# Antibody edits against a bacterial CoA ligase

The target is bacterial 3-[(3aS,4S,7aS)-7a-methyl-1,5-dioxo-octahydro-1H-inden-4-yl]propanoyl:CoA ligase.

Target sequence: MIISGGENIYPAEVESVMLGHPDVAEAALIGVPDPEWGEVGRAIVVRRPGSALTEAELLAYLRSRLASYKVPKFVVFVEDLPKTGAGKIDRAMLRRCYGNQ

Starting antibody Fv, with heavy (HC) and light (LC) chains each numbered sequentially: VH: QVQLVQSGSEVKKPGASVTVSCKASGYTFTNGSMHWVRQAPGQGLEWIGWINPKDDTPNYGQKFEDRVSMTRETSISTAYMELRSLRSDDTAVYYCLTRVHDGGEREEYWGQGTLVTVSS VL: DIQMTQSPSTLSASVGDRVTITCRASQTVSDWLAWYQQKPGKAPNILIYKASNLVNGVPARFSGGGSGTEFTLTISGLQPDDFATYYCQQSYPSTVTFGQGTKVEIK

Here is the predicted structure of the unmutated complex.
């Protein structure tokens, strides 16, 4: 759970909306410190092969589908998301690699 | 309703330190960030820094890094800003502020301001 | 630090006028820009956040635009209560900087 300006953001809700985009193969949302809101979302996104999806395009997509405070401040495109031995997204690793600004 | 009440005005000599307090009510203090801004007489706004609510980590503007300390005492919902090695150009009104969402709407609350005067 | 430059520094206008204030950033701040109004002896009040989102309770005659490095605050149909100083503020990626201010005066 991410807390932005005293409001709760649940990563699963935002991740579900991101995965609705045809050019998004995988997505994860983590919280990062923010000098305006205390905490905001950072999206870590794997594009489908051959996609030219940009940060601006993904953010515009999310703005039309989410309340403003739930839209991530940052988007990082990566080739793969880290996985656990069980093959699930390794959120602890994501927070270590991308959790600081 | 959210309210921020700051400590009273201060008169200091150059080289001294000042601590401004900011007592909060009307929101979950431990979830809200606290920000500090100052304004010298006849001048614009200048950001000083903020405290991360998750781990109480302070973040200072580069200009202030060597002279400022920001802390919180959560048991009494009070934030503190200390400015050390005061100079005459530190004379300003110092504000605390917090930002929250209320039903998806952005709300922002400022303290009343604290005048700090530095004179020889 | 990111420099925020407002223009004009002072603007004279009449009630009913449409006025536009510009804010330029020295590097991109995406859409993470806010506008504040301040009257003498009072704390600033936020008008707009994230470039174009009107804060609840702010009159609809205020609007914001722009992204990246160029931003505008527009007041459509200036009212007596709007004579004040206006500041832009950036918060991207991790620092906060204010513009120097624009004073809107009665003509």
């Amino acid at each position: 759970m991410i807390i932005s300006g005293g409001e709760n953001i649940y990563p699963a809700e935002v991740e579900s909306v991101m995965l609705g985009h045809p050019d998004v193969a995988e997505a994860a949302l983590i919280g990062v410190p923010d000098p305006e809101w205390g905490e905001v979302g950072r999206a870590i996104v794997v594009r489908r092969p051959g996609s030219a999806l940009t940060e601006a395009e993904l953010l515009a997509y999310l703005r039309s589908r989410l309340a403003s405070y739930k839209v991530p401040k940052f988007v990082v495109f990566v080739e793969d998301l880290p996985k656990t031995g069980a093959g699930k997204i390794d959120r602890a690793m994501l927070r270590r690699c991308y959790g600081n600004q | 309703q959210v309210q921020l009440v700051q400590s009273g005005s201060e008169v200091k000599k150059p080289g001294a330190s000042v601590t401004v307090s900011c007592k909060a009510s009307g929101y979950t203090f431990t979830n809200g960030s606290m920000h500090w801004v100052r304004q010298a007489p006849g001048q614009g706004l200048e950001w000083i820094g903020w405290i991360n609510p998750k781990d109480d980590t302070p973040n200072y503007g580069q200009k202030f890094e060597d002279r400022v300390s920001m802390t919180r005492e959560t048991s009494i919902s009070t934030a503190y800003m200390e400015l050390r090695s005061l100079r005459s150009d530190d004379t300003a009104v110092y504000y605390c502020l917090t930002r929250v969402h209320d039903g998806g709407e952005r709300e922002e609350y400022w303290g009343q301001g604290t005048l700090v005067t530095v004179s020889s | 630090d990111i420099q925020m430059t407002q223009s004009p520094s002072t603007l004279s206008a009449s009630v009913g006028d449409r006025v536009t204030i510009t804010c330029r950033a020295s590097q991109t701040v995406s859409d993470w820009l806010a506008w504040y109004q301040q009257k003498p002896g009072k704390a600033p009040n936020i008008l707009i956040y994230k470039a174009s989102n009107l804060v609840n309770g702010v009159p609809a005659r205020f609007s914001g635009g722009g992204s990246g490095t160029e931003f505008t605050l527009t007041i459509s149909g200036l009212q007596p209560d709007d004579f004040a100083t206006y500041y832009c503020q950036q918060s991207y990626p991790s620092t906060v900087t204010f513009g120097q201010g624009t004073k809107v005066e009665i003509k």

Every structure and binding outcome here is computed rather than measured.

1. Might HC Arg106 to Tyr make this a weaker binder? Result: Yes, it is predicted to be weaker. In CDR-H3, the arginine forms a salt bridge with target Glu36 and rests against Trp37. Tyrosine cannot pair charges, which may matter, but the mutant has no reliable pose to inspect.

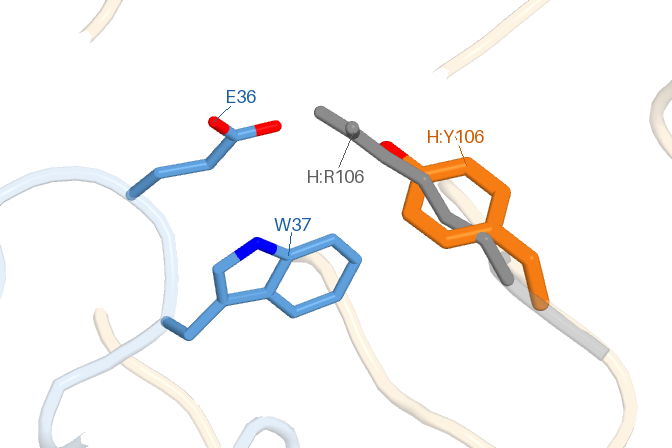
HC Arg106 to Tyr beside Glu36 and Trp37, with the old side chain gray, the new one orange and target residues blue. Here and below, any dashes link polar atoms that lie close in one sampled model; the description keeps to bonds found in a majority of the models.

2. What's the verdict on LC Ser91 to Asn with LC Ser94 to Arg? Result: Unfavorable, with weaker predicted binding. In CDR-L3, Ser91 hydrogen-bonds to target Glu36 and, through its backbone, to Lys73, while Ser94 only grazes the target. The mutant's pose is uncertain, and neither edit can be singled out.

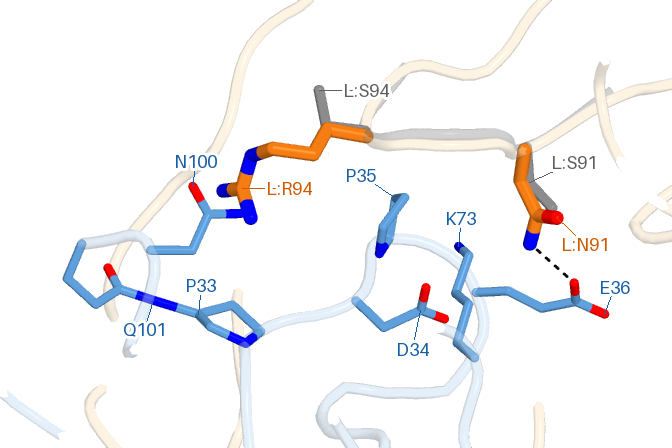
LC Ser91 to Asn and Ser94 to Arg near target Glu36, Lys73 and Gln101.

3. Does LC Ser91 to Asp leave affinity intact? Result: No, predicted affinity drops. A short acid replaces the hydroxyl beside target Glu36 and may fit this starting interface poorly. Without a dependable pose, the cause stays open.

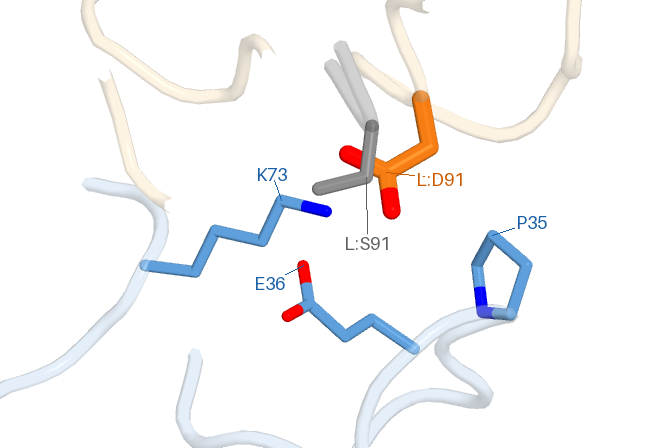
LC Ser91 to Asp near target Pro35, Glu36 and Lys73.

4. Could LC Pro93 to Thr weaken binding? Result: It is predicted to be stronger, in fact, and becomes the running best. The CDR-L3 proline contacts target Lys73 and Phe74, whereas threonine only brushes Pro35 and Gln101. The pose shifts: HC Arg99 gains a salt bridge with Glu36 and HC His35 settles against Pro35, though HC His101 loses a backbone bond to Gly5. Removing proline's constraint may let the antibody seat better.

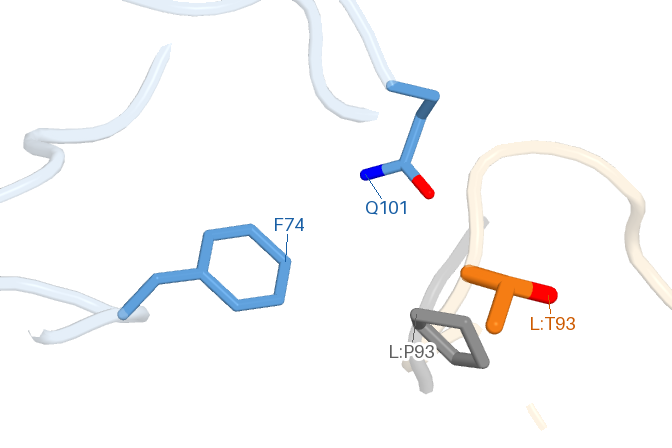
LC Pro93 to Thr near target Phe74 and Gln101.

5. What's the verdict on HC Arg106 to Asn with LC Trp32 to Tyr? Result: Unfavorable, as modelled binding weakens. Asn106 touches target Trp37 but gives up the Glu36 salt bridge. In CDR-L1, the smaller Tyr32 keeps Lys73 and loses Glu36 and Trp37. The missing charge is a plausible cause, echoing mutant 1, though the edits are not separated.

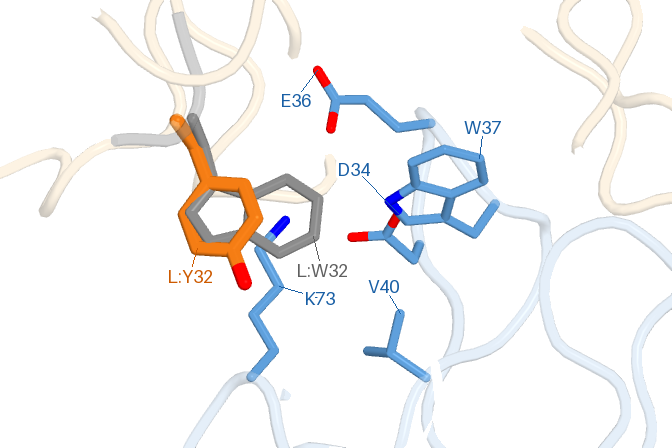
LC Trp32 to Tyr near target Glu36, Trp37 and Lys73.

6. Do HC Arg99 to Tyr and LC Trp32 to Tyr leave affinity intact? Result: Predicted affinity actually increases, and the running best takes both. In CDR-H3, Tyr99 lies against target Pro35 and Glu36, replacing arginine's hydrogen bond and salt bridge. Tyr32 again touches only Lys73. Neither earns sole credit, but Tyr32's presence here strengthens the suspicion against Asn106 in mutant 5.

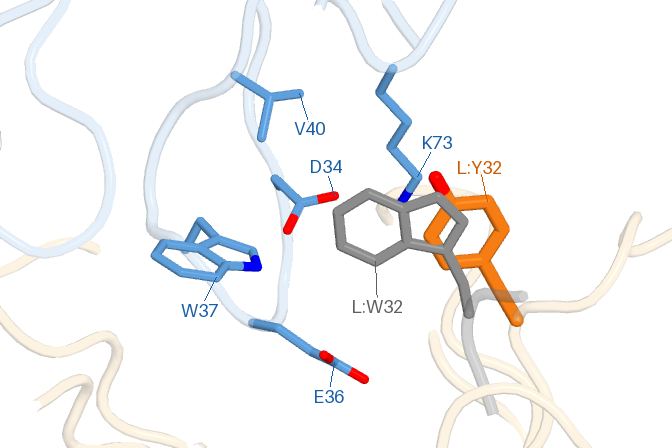
LC Trp32 to Tyr with target Asp34, Glu36, Trp37 and Lys73.

7. Would HC Lys54 to Arg with HC Tyr99 to Lys make a weaker binder? Result: No, a stronger one is predicted, and both join the running best. In CDR-H2, Arg54 keeps contact with target Ile3 but loses the Glu39 salt bridge. Lys99 gives up Pro35 contact and pairs its charge with Glu36. That pairing may help, though its share is unknown.

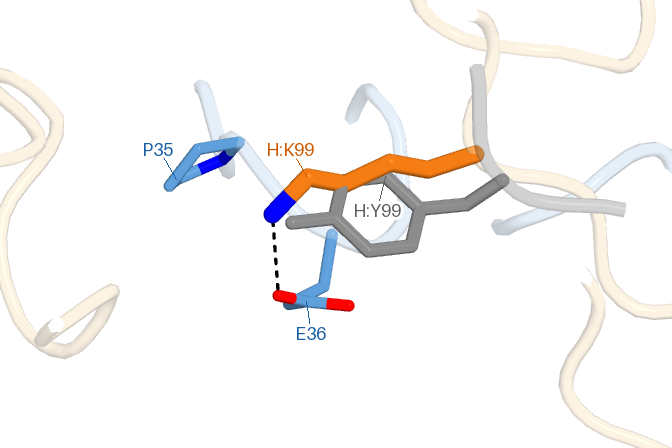
HC Tyr99 to Lys near target Pro35 and Glu36.

8. What's the verdict on HC Lys99 to Gly? Result: Unfavorable, with weaker computed binding. Glycine loses both the packing and the salt bridge with target Glu36. Since uncharged tyrosine also serves here, the position probably needs a side chain long enough to reach the target.

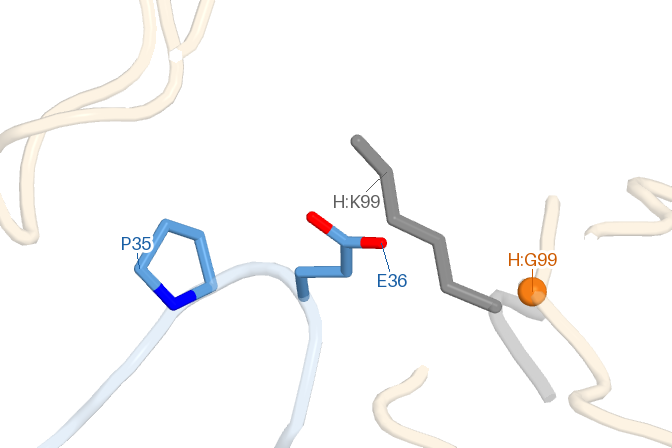
HC Lys99 to Gly near target Pro35 and Glu36.

9. Do LC Ser91 to Trp and LC Tyr92 to Phe leave affinity intact? Result: Yes, predicted affinity is about the same, and neither is kept. Trp91 preserves the hydrogen bonds to target Glu36 and Lys73 and adds Pro35 contact. Phe92 holds Lys73 and Phe74 as tyrosine does, suggesting the hydroxyl is dispensable. HC Lys99 loses its salt bridge, perhaps offsetting the added packing.

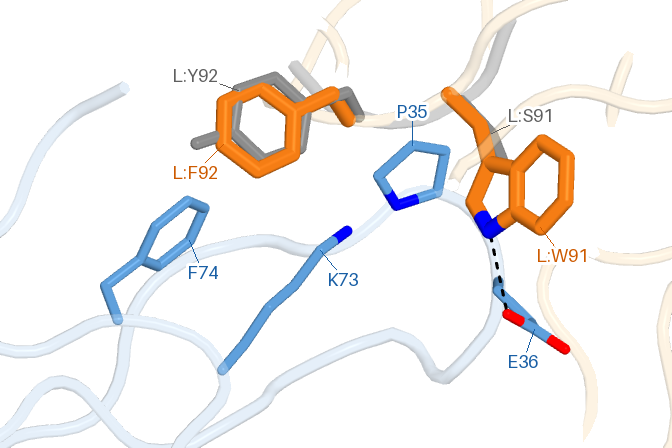
LC Ser91 to Trp and Tyr92 to Phe near target Pro35, Glu36, Lys73 and Phe74.

10. Might HC Asn31 to Lys with HC Ser33 to Phe weaken binding? Result: Yes, predicted binding is far weaker. In CDR-H1, Lys31 loses asparagine's contact with target Gly6. Phe33 trades a hydrogen bond to the Pro35 backbone for broad packing, while HC Trp50 and HC Asn52 lose their hold on Gly38. The ring may crowd its neighbors, though either edit could contribute.

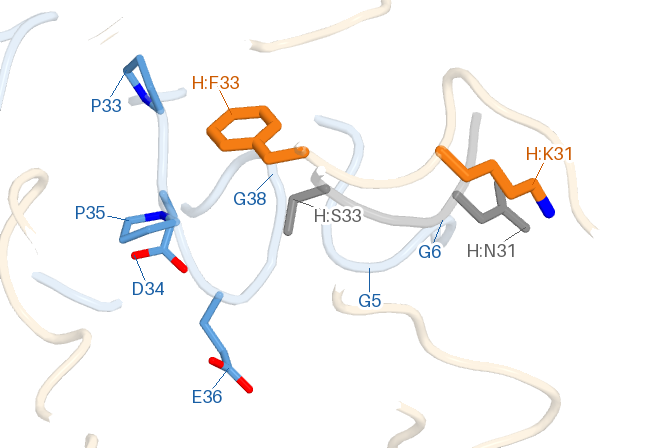
HC Asn31 to Lys and Ser33 to Phe near target Gly6, Pro35 and Gly38.

11. What's the verdict on HC Ser33 to Thr? Result: Favorable, with stronger predicted binding, so it enters the running best. Threonine keeps the hydrogen bond to the target's Pro35 backbone and also nestles against that proline. HC His101 gains contact with Glu36. The extra methyl group seems to fill a small space without displacing anything.

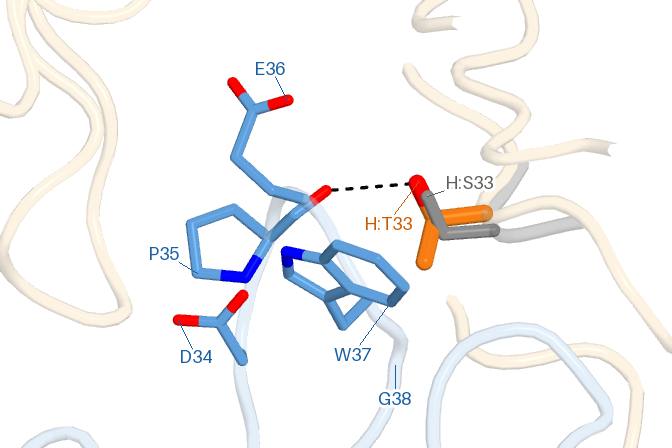
HC Ser33 to Thr near target Asp34, Pro35 and Glu36.

12. Does LC Ser94 to Thr leave affinity intact? Result: Yes, modelled affinity holds about level, and serine stays. Threonine still touches target Gln101 and adds Pro33, but the backbone hydrogen bond to Gln101 disappears. The gain and loss may cancel.

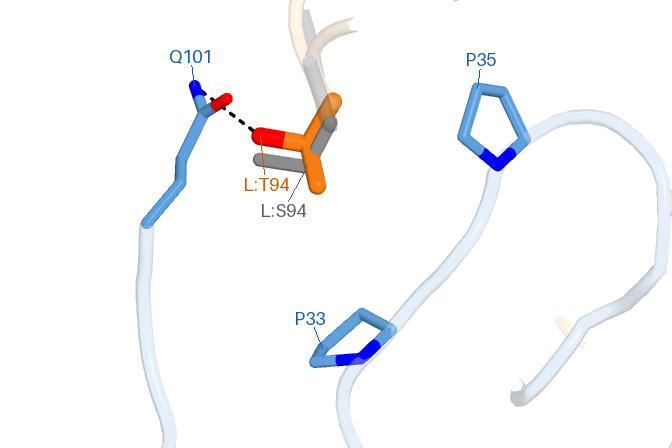
LC Ser94 to Thr near target Pro33, Pro35 and Gln101.

13. Would HC Thr33 to Trp with LC Thr93 to Ser make a weaker binder? Result: Yes, a far weaker one is predicted. Trp33 reaches target Gly38 but loses both the hydrogen bond and the packing at Pro35. Ser93 skims the target just as threonine does, so the bulky ring is the likelier cause, though it is not tested alone.

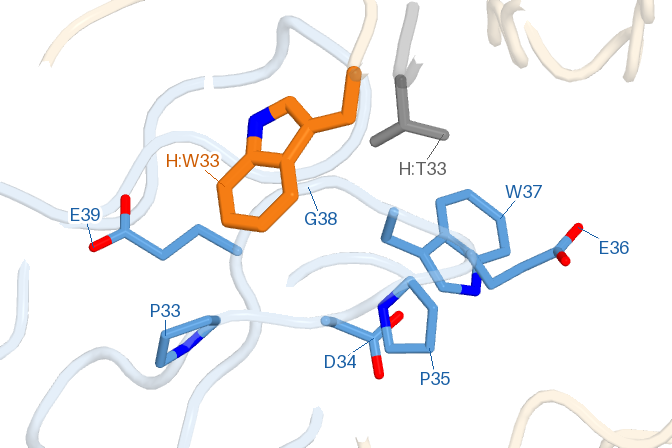
HC Thr33 to Trp near target Pro35 and Gly38.

14. What's the verdict on LC Ser91 to Glu? Result: Indifferent, with no real predicted change, so serine stays. Glutamate keeps the backbone bond to target Lys73 but replaces the Glu36 hydrogen bond with a nearby like charge, and HC Lys99 loses its salt bridge. The contacts do not explain this tolerance. Charge alone may therefore not account for mutant 3, which has a shorter acid in an earlier design.

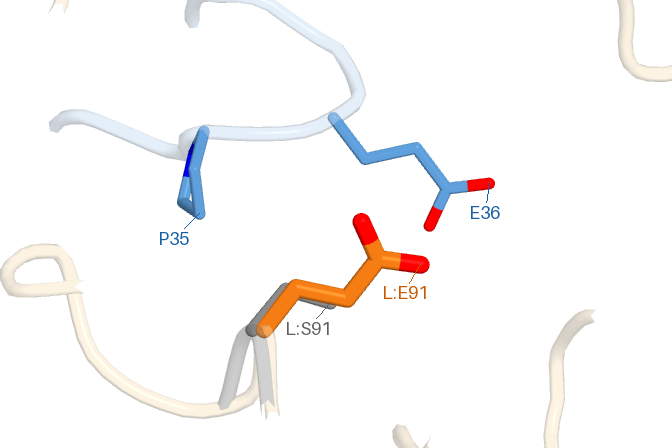
LC Ser91 to Glu near target Pro35 and Glu36.

15. Does HC Thr33 to Tyr leave affinity intact? Result: No, predicted affinity drops sharply. Tyrosine touches target Pro35 but loses the hydrogen bond to its backbone. The pose shifts, pulling HC Trp50 off Pro33 and Asp34, and HC Asn52 off Gly38. This lone edit supports the inference from mutants 10 and 13 that an aromatic ring is too large here.

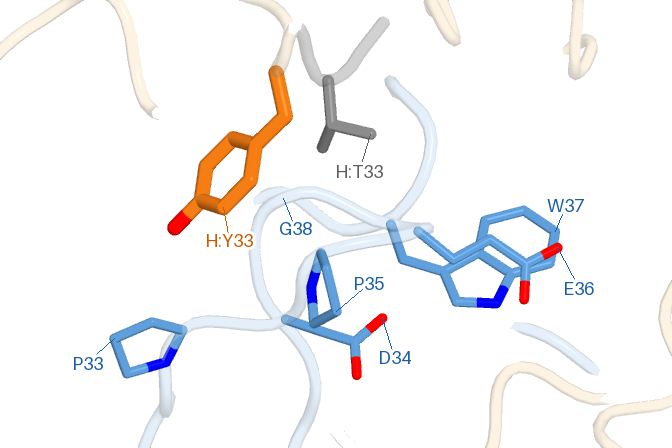
HC Thr33 to Tyr near target Pro33, Asp34, Pro35 and Gly38.

16. Could HC Asn52 to Thr with HC Arg54 to Ile weaken binding? Result: Yes, computed binding is far weaker. In CDR-H2, Asn52 rests on target Gly38 and Arg54 on Ile3, while their replacements make only glancing contacts. These branched side chains may lack the reach, but their separate effects are unknown.

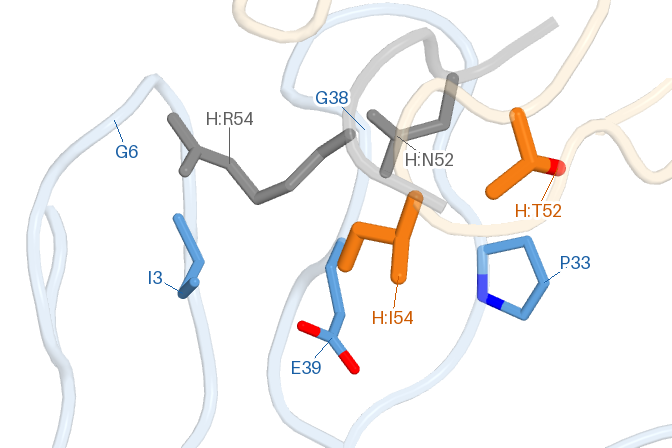
HC Asn52 to Thr and Arg54 to Ile near target Ile3, Gly38 and Glu39.

17. What's the verdict on HC Trp50 to Met? Result: Unfavorable, with weaker predicted binding. The CDR-H2 tryptophan covers target Pro33, Asp34, Pro35 and Gly38, while methionine reaches only Pro35. A broad, flat ring appears to suit this stretch better than a slim, flexible chain.

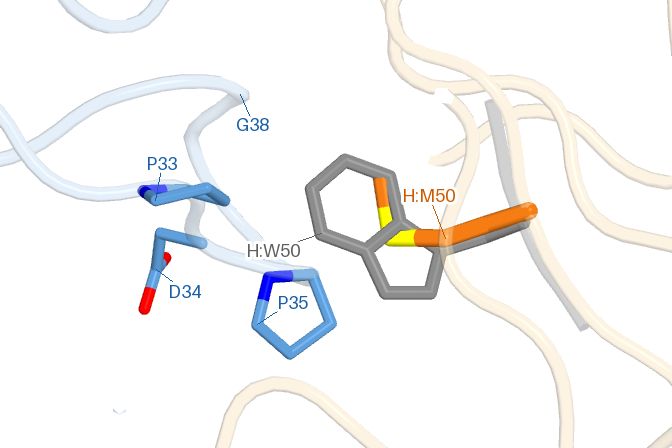
HC Trp50 to Met near target Pro33, Asp34, Pro35 and Gly38.

The best design overall is mutant 11, which carries HC Thr33, Arg54 and Lys99 with LC Tyr32 and Thr93. It has a confidently modelled interface and is predicted to bind far better than the start.

Final sequence: VH: QVQLVQSGSEVKKPGASVTVSCKASGYTFTNGTMHWVRQAPGQGLEWIGWINPRDDTPNYGQKFEDRVSMTRETSISTAYMELRSLRSDDTAVYYCLTKVHDGGEREEYWGQGTLVTVSS VL: DIQMTQSPSTLSASVGDRVTITCRASQTVSDYLAWYQQKPGKAPNILIYKASNLVNGVPARFSGGGSGTEFTLTISGLQPDDFATYYCQQSYTSTVTFGQGTKVEIK

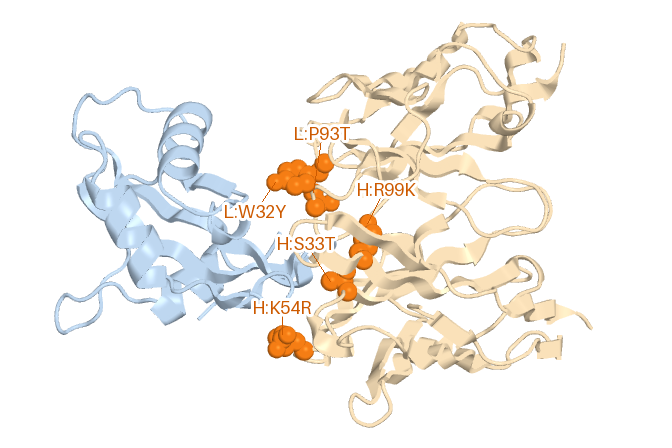
The final complex, with the target pale blue, the binder pale orange and side chains that differ from the start as orange spheres.

The predictions favor a binder built around the target's Pro33 to Gly38 stretch. At Pro35, they favor a small hydroxyl side chain at HC 33, preferably threonine, alongside HC His35 and the broad ring of HC Trp50. At Glu36, they favor arginine at HC 106 and a long side chain such as lysine at HC 99, with HC His101 touching both Glu36 and Trp37. HC Asn52 and Arg54 are best retained together to reach Gly38 and Ile3.

On the light chain, the favored designs meet target Lys73 and Phe74 with aromatics at LC 32 and 92, and have threonine rather than proline at LC 93. LC 91 and 94 allow some variation without a predicted gain. The models argue against aromatics at HC 33, glycine at HC 99, methionine at HC 50, loss of the charge at HC 106 and, at least in the starting design, aspartate at LC 91.